# Designing a minibinder against phosphoglycolate phosphatase

The target is a phosphoglycolate phosphatase from Weeksellaceae.

Target sequence: MNFIINSKTILLFDLDGTLIDTDKANFLAYKSAIFNITNIKIEDIYKERINRTLIKEILIGTSDELLSEIVLAKEKIYSEYLSYTKLIAENYKLLLKHSNTNKIYLVTNCRKNRALQLLDYHNIRNYFTDFIFRDENTESKYINKFETAIRQLDLNKKDILIYENEIVEIEKAIKIGIKQTQIIKT

Starting binder sequence: MTPETRNLIHGLSGFEVEDILEIAELVLEHYRRRYGVSPRLTEFEQALESIRAEAREAIANGEKTMELN

Here is the predicted structure of the unmutated complex.
């Protein structure tokens, strides 16, 4: 059953894998950071988005301190890899169709600097009414970006339509009372 | 050509031809609503006209891609 968008509908978009395909850029940035720090050259044989857990599987014995150094290094060089990112046509069309008539929010666990770099590189920043970035003050296991968005933006849950590609984040939205019919998995 | 127009054309790179055609029309509709009848709208219309024409031709020829710029 299709959700009908009207002028009251509030659109919430995830960033990575929903609006912008960042997987190649993310992999290449991590590949460079890991090589510069450890002299280990990783290969693109993984079908998953690289994160701290996957790095521990690839680089057995890596300390939490080394992982944090790698993540920081990757963040510092990320701008060099923006050209490997691509807008996702289906969702870019939605921004274009609805930005003049609907409130549209970016709701991401991405840090502000990286998120804005991506939006500015793709010239889509101005389609958004406002942004919810990574919650730096909450332990990772307790983060619920959709709860944060609803609270900070004073949103009515019944008017929300969510575009999200990660099952874990979809489950978090359902947990706080958003119906599955209000969530479009991309 | 303004930087905004150049960035919009660059942003069409990498899409399949049918998406380019649809996105170009959506861009023009968005700008018409935002700027109304204006020199800025005319600039966008002129910049996108040949792209739309090329996309329609590519679709008619059964092609999936086209080169921009």
């Amino acid at each position: 059953m299709n959700f009908i968008i009207n002028s009251k509908t509030i659109l919430l978009f995830d960033l990575d894998g929903t609006l912008i395909d960042t997987d190649k850029a993310n992999f290449l940035a991590y590949k460079s950071a890991i090589f510069n720090i450890t002299n280990i050259k990783i290969e693109d044989i993984y079908k998953e988005r690289i994160n701290r857990t996957l790095i521990k599987e690839i680089l057995i014995g890596t300390s939490d301190e080394l992982l944090s150094e790698i993540v920081l290094a990757k963040e510092k060089i990320y701008s060099e890899y923006l050209s490997y990112t691509k807008l996702i046509a289906e969702n870019y069309k939605l921004l274009l169709k609805h930005s003049n008539t609907n409130k549209i929010y970016l709701v991401t666990n991405c840090r502000k600097n990286r998120a804005l770099q991506l939006l500015d590189y793709h010239n889509i920043r101005n389609y958004f009414t406002d942004f919810i970035f990574r919650d730096e003050n909450t332990e990772s296991k307790y983060i619920n970006k959709f709860e944060t968005a609803i609270r900070q933006l004073d949103l009515n849950k019944k008017d929300i339509l969510i575009y999200e590609n990660e099952i874990v984040e979809i489950e978090k939205a359902i947990k706080i009372g958003i119906k599955q019919t209000q969530i479009i998995k991309t | 050509m303004t930087p905004e127009t150049r960035n919009l054309i660059h942003g069409l790179s990498g899409f399949e031809v049918e998406d380019i055609l649809e996105i170009a029309e959506l861009v023009l509709e968005h700008y018409r609503r935002r700027y109304g009848v204006s020199p800025r709208l005319t600039e966008f219309e002129q910049a996108l006209e040949s792209i739309r024409a090329e996309a329609r031709e590519a679709i008619a020829n059964g092609e999936k891609t086209m080169e921009l710029n």

All structures here are computed, and each outcome is a prediction judged at the binding interface, not a measurement.

## Step 1: E4D and E22L

With E4D in helix 1 and E22L in helix 2, the binder comes out far behind the starting design in the prediction. Binder E4 only grazes target N123, but E22 forms salt bridges with target K93 and K97, which leucine cannot do. The variant has no reliable placement on the target. Lost charge pairing is a plausible cause, though the replacements are not separated. The starting design remains the template, the best design so far.

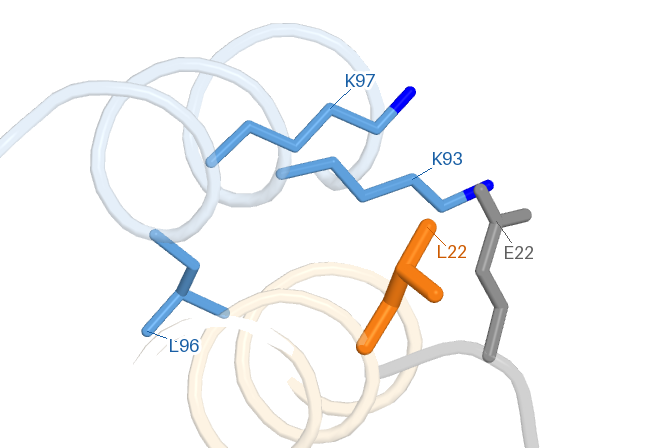
E22L overlaid on the template's pose, with the old side chain gray, the new one orange, and target K93, L96 and K97 blue. Throughout, dashed lines are the polar contacts of just the one model drawn; the text goes by what most predictions agree on, which may be fewer bonds.

## Step 2: G14D

G14D, in the loop after helix 1, puts the binder far behind in the prediction. G14 has no consistent target partner, and the variant's position is uncertain, so contacts do not explain this. The loop may need a backbone shape that glycine adopts more easily.

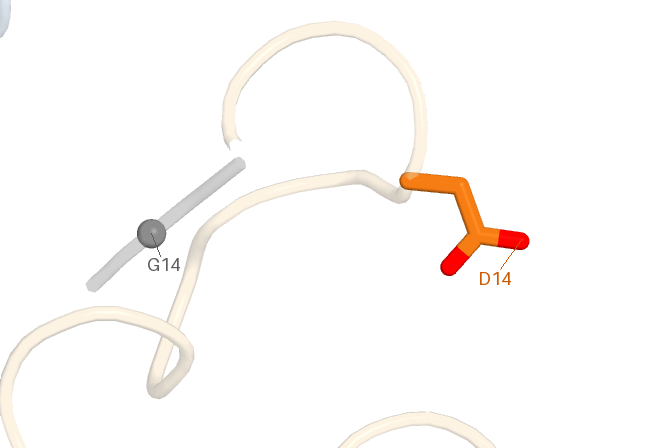
G14D overlaid on the template's pose, with no target residue near enough to draw.

## Step 3: L8T

The helix 1 replacement L8T comes out far behind. Binder L8 only brushes target Y92 and N123, yet with threonine no dependable complex is predicted. A shorter, β-branched side chain may weaken the helix or its packing within the binder.

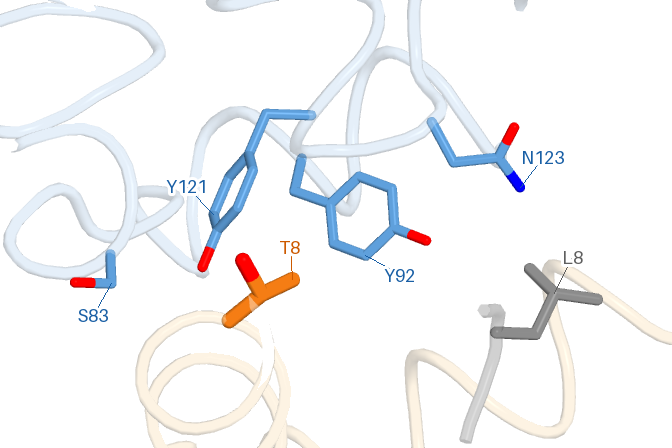
L8T superimposed on the template's pose beside target S83, Y92, Y121 and N123.

## Step 4: D19F and R33F

Together, D19F and R33F in helix 2 land far behind in the prediction. In the template, D19 rests against target A89 and K93 and forms a salt bridge with the lysine, while R33 lies against target N100. The variant cannot be placed with confidence. Bulky rings may suit these polar partners poorly, but either replacement could be responsible.

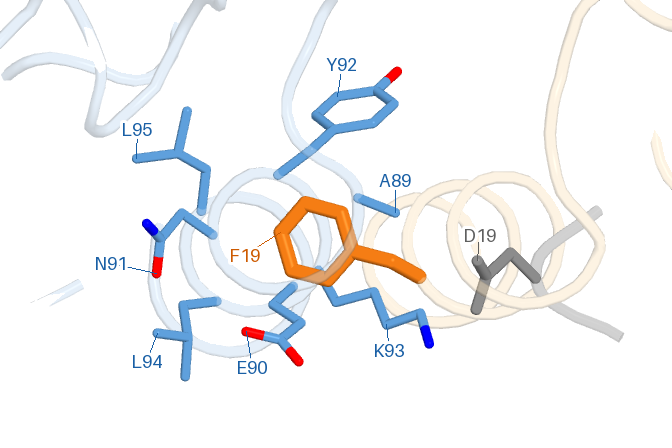
D19F on the template's pose, with target residues A89 through L95.

## Step 5: F15K

The prediction puts the loop replacement F15K far behind. Binder F15 sits on a nonpolar patch formed by target L87, A89 and Y92, whereas the lysine variant finds no convincing fit. Burying a charge there, close to target K93, is probably costly.

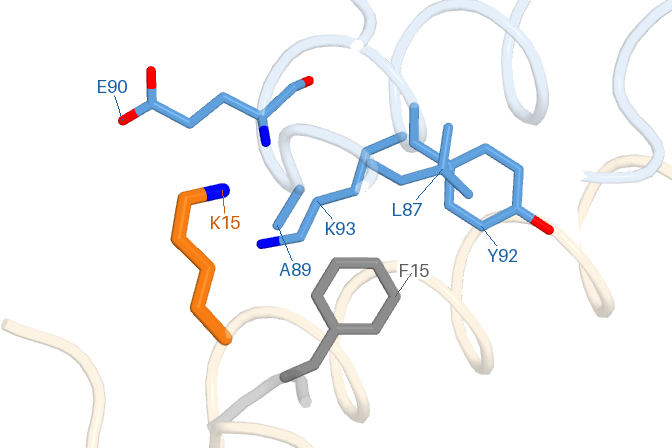
F15K on the template's pose, facing target L87, A89, E90, Y92 and K93.

## Step 6: N7R and H30F

Pairing N7R in helix 1 with H30F in helix 2 leaves the design far behind. Binder N7 has only glancing contact with target N123, while H30 hydrogen-bonds to target S99 and N100 and leans on target Y127. Phenylalanine keeps a ring but lacks the nitrogens for those bonds. That may contribute, although the new arrangement is uncertain and N7R is not tested alone.

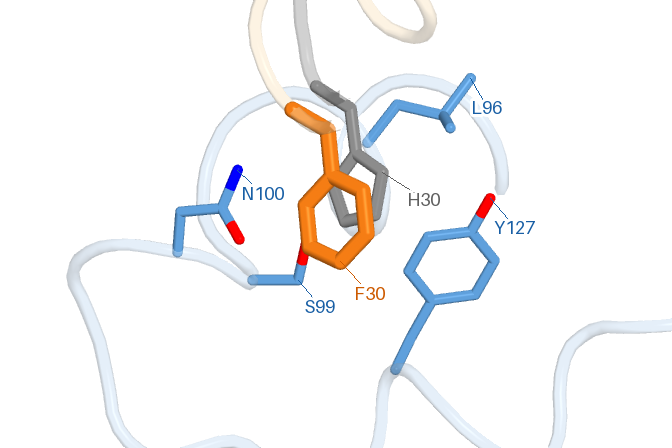
H30F overlaid on the template's pose among target L96, S99, N100 and Y127.

## Step 7: E4R

E4R, near the start of helix 1, comes out far behind in the prediction. The faint contact of E4 with target N123 hardly explains why the variant has no clear binding mode. Reversing the charge could destabilize the helix's N-terminal end, where acidic residues are generally favored.

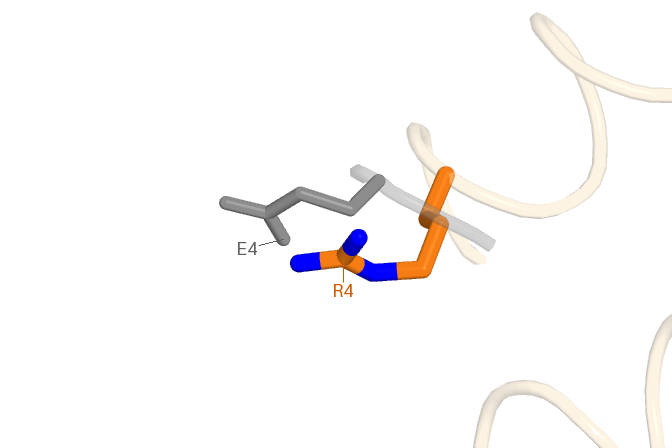
E4R in close-up, with no target residue within drawing distance.

## Step 8: D19N

With D19N in helix 2, the binder falls far behind the template. Asparagine is about the size of aspartate but cannot form its salt bridge to target K93, and the modelled complex becomes unreliable. The negative charge seems to matter, which also fits the phenylalanine in step 4.

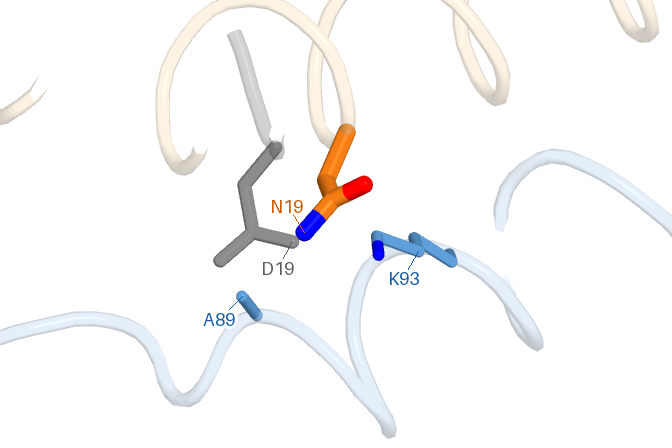
D19N on the template's pose next to target A89 and K93.

## Step 9: E22W

The helix 2 replacement E22W ends up far behind in the prediction. Tryptophan cannot reproduce the salt bridges from E22 to target K93 and K97, and no trustworthy alternative fit emerges. As with leucine in step 1, added nonpolar surface appears a poor substitute for an acid between these lysines.

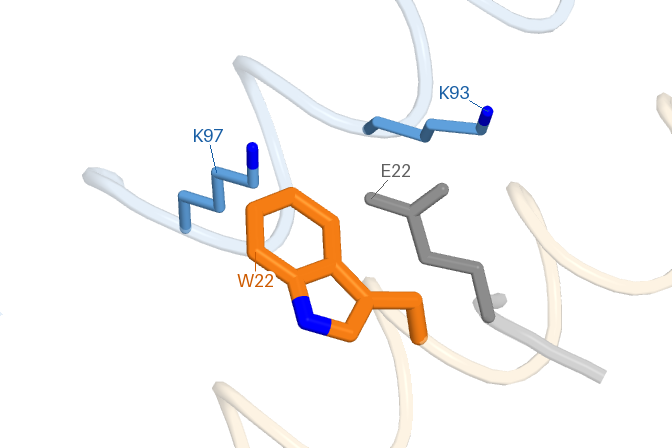
E22W superimposed on the template's pose near target K93 and K97.

## Step 10: F15H

F15H in the loop comes out far behind. Histidine offers target L87, A89 and Y92 a smaller, more polar ring than phenylalanine, and the binder's placement becomes doubtful. Aromatic character alone is apparently not enough for this patch.

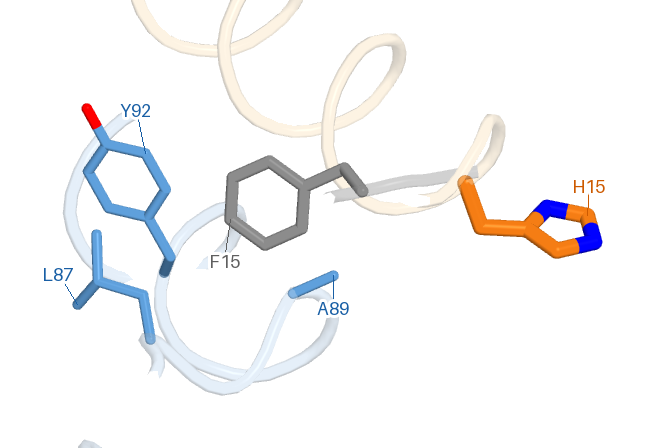
F15H on the template's pose beside target L87, A89 and Y92.

## Step 11: F15N and H30N

Combining F15N in the loop with H30N in helix 2 sets the design far behind in the prediction. Small amides take the place of the rings that meet target L87, A89 and Y92 at one site and target Y127 at the other. No secure pose results. Reduced packing is a reasonable guess, but this step cannot divide the loss between the positions.

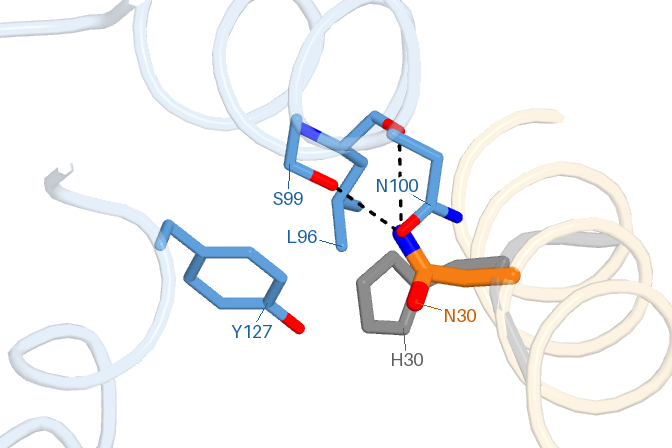
H30N with target L96, S99, N100 and Y127.

## Step 12: G11D

G11D in helix 1 comes out ahead in the prediction. Glycine makes no lasting contact here, whereas aspartate reaches target L87 and H122 and hydrogen-bonds to the histidine. Elsewhere, binder L26 loses touch with target K93. The likely gain is an anchor for helix 1, with the carboxylate accepting a bond from the histidine ring. The G11D design becomes the template.

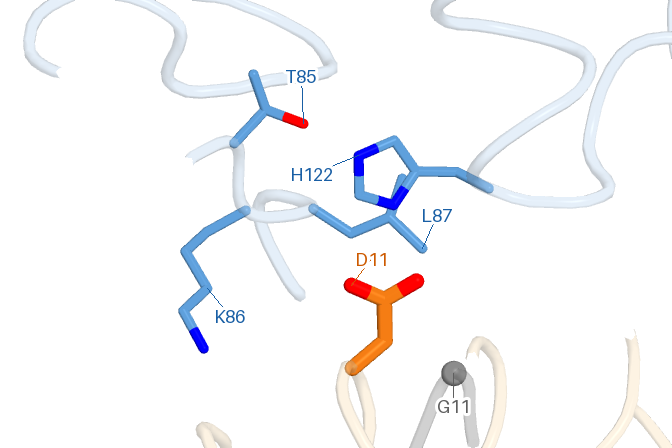
G11D with target T85, K86, L87 and H122.

## Step 13: H30N and A58K

The variant carrying H30N in helix 2 and A58K in helix 3 comes out behind the new template. There, H30 nestles against target L96 and Y127 and hydrogen-bonds to target S99 and the L96 backbone. N30 keeps the backbone bond and trades S99 for target N100, but loses the packing. Binder position 58 stays off the interface.

Elsewhere, binder D19, I23 and L26 gain contact with target A89, L96 and K93, respectively. Binder E4 no longer rests against target N123, and E22 loses its salt bridge to target K97. Neither replacement is kept.

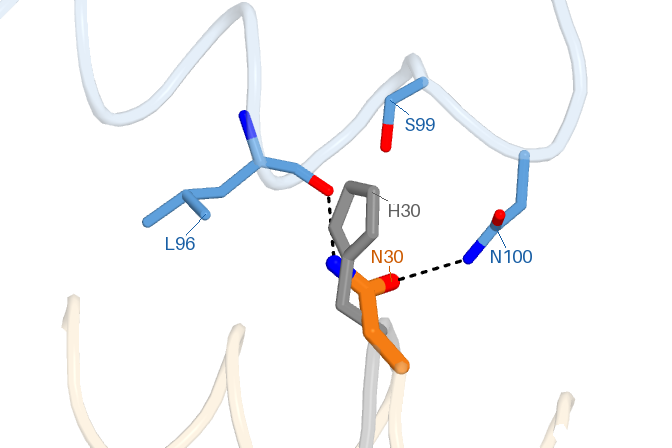
H30N near target L96, S99 and N100, with the old binder laid onto the new pose.

## Step 14: H30N

On its own, H30N also falls behind in the prediction. N30 again bonds to target N100 and the L96 backbone, giving up the S99 bond and the ring's packing. Binder D19, I23 and L26 make the same gains as before, and the bridge from E22 to target K97 again disappears. A58K is therefore not needed for the setback. Histidine probably suits this site because it both packs and hydrogen-bonds.

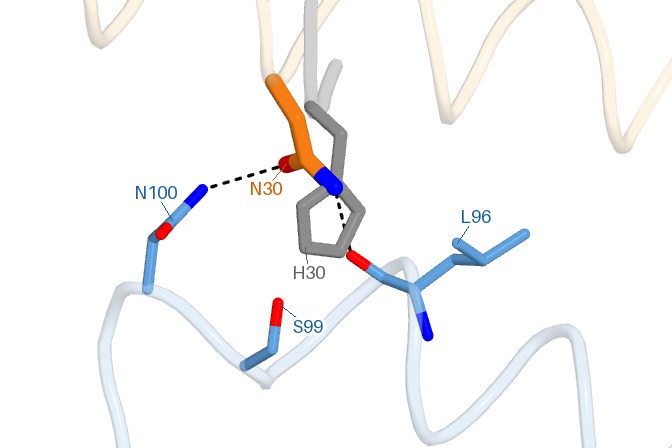
H30N beside target L96, S99 and N100, with the template superimposed on the variant's pose.

## Step 15: D11N and H30Q

D11N in helix 1 and H30Q in helix 2 together come out far behind. N11 still touches target L87 and bonds to target H122, and adds a bond to the L87 backbone, but no longer packs against the histidine. Q30 retains the bonds to target S99 and the L96 backbone while losing the packing with L96 and Y127.

Binder N7 gains a hydrogen bond to target Y121, H10 gains one to the target T85 backbone, and D19 meets target A89. Meanwhile, the E4 backbone bond to target N123 and the E22 bridge to target K97 vanish. The new bonds apparently do not repay the lost charge and packing, though neither replacement is isolated. The template keeps D11 and H30.

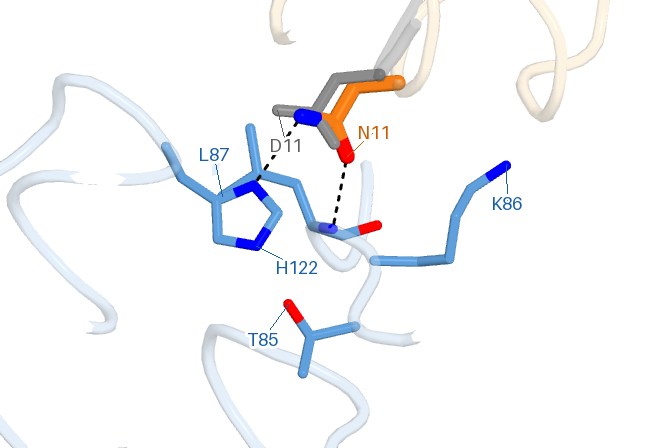
D11N with target T85, K86, L87 and H122.

## Step 16: F15M and E63D

With the loop replacements F15M and E63D, the design comes out ahead in the prediction. F15 covers target L87, A89 and Y92, while M15 touches only A89, and binder position 63 has no regular target partner before or after. Contacts do not explain the gain, and neither replacement can claim it alone. Methionine does keep position 15 nonpolar, unlike lysine, histidine or asparagine. Both replacements enter the template.

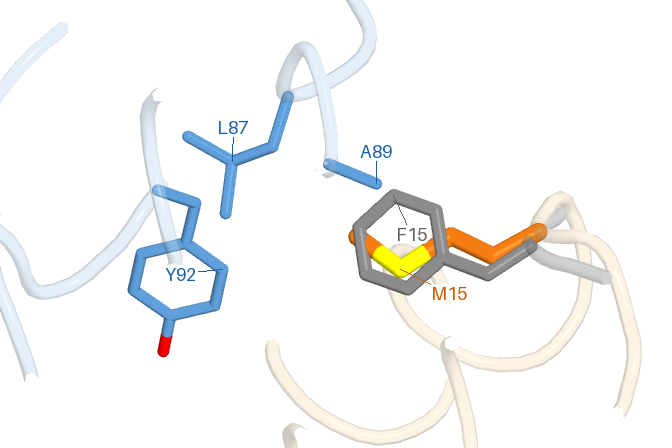
F15M with target L87, A89 and Y92.

## Step 17: S38G

The prediction places S38G, in the loop after helix 2, ahead of the template. Neither serine nor glycine engages the target consistently, but nearby binder R34 now settles against target N126. Glycine's backbone freedom may let the end of the helix adjust. S38G is carried forward.

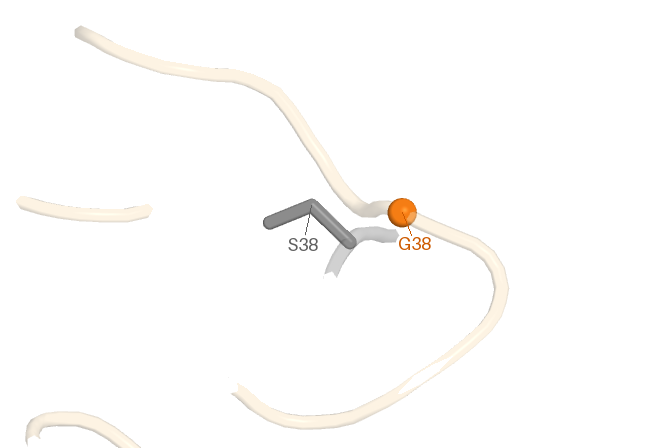
S38G in close-up, with no target residue near enough to show.

## The design with G11D, F15M, S38G and E63D

The step 17 design is the best overall. It comes out far ahead of the start, and its interface is predicted with confidence.

Final binder sequence: MTPETRNLIHDLSGMEVEDILEIAELVLEHYRRRYGVGPRLTEFEQALESIRAEAREAIANGDKTMELN

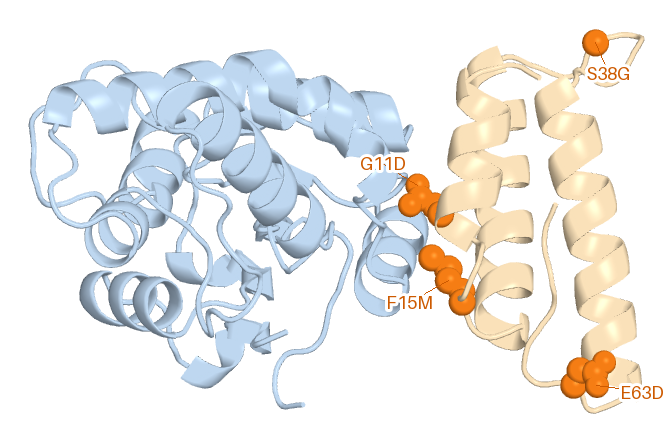
The whole final complex, with the target pale blue, the binder pale orange and side chains that differ from the start as orange spheres.

## What this target wants from a binder

The predictions favor acids at binder positions 19 and 22, facing target K93 and K97. Beside them, nonpolar binder I23, L26 and V27 surround target L96, though no step tests these positions. At binder position 30 they favor histidine, which packs with target L96 and Y127 while bonding to target S99, N100 and the L96 backbone.

In helix 1, aspartate is favored at position 11, opposite target L87 and H122, with binder E4, N7 and H10 adding hydrogen bonds. Position 15 appears to need a nonpolar side chain near target A89. Glycine is preferred over the alternatives tried at loop positions 14 and 38.

The predictions argue against neutralizing binder D19 or E22, making position 15 polar, or exchanging H30 for an amide. They also disfavor E4R, L8T and G14D, so a residue with little target contact is not necessarily free to change.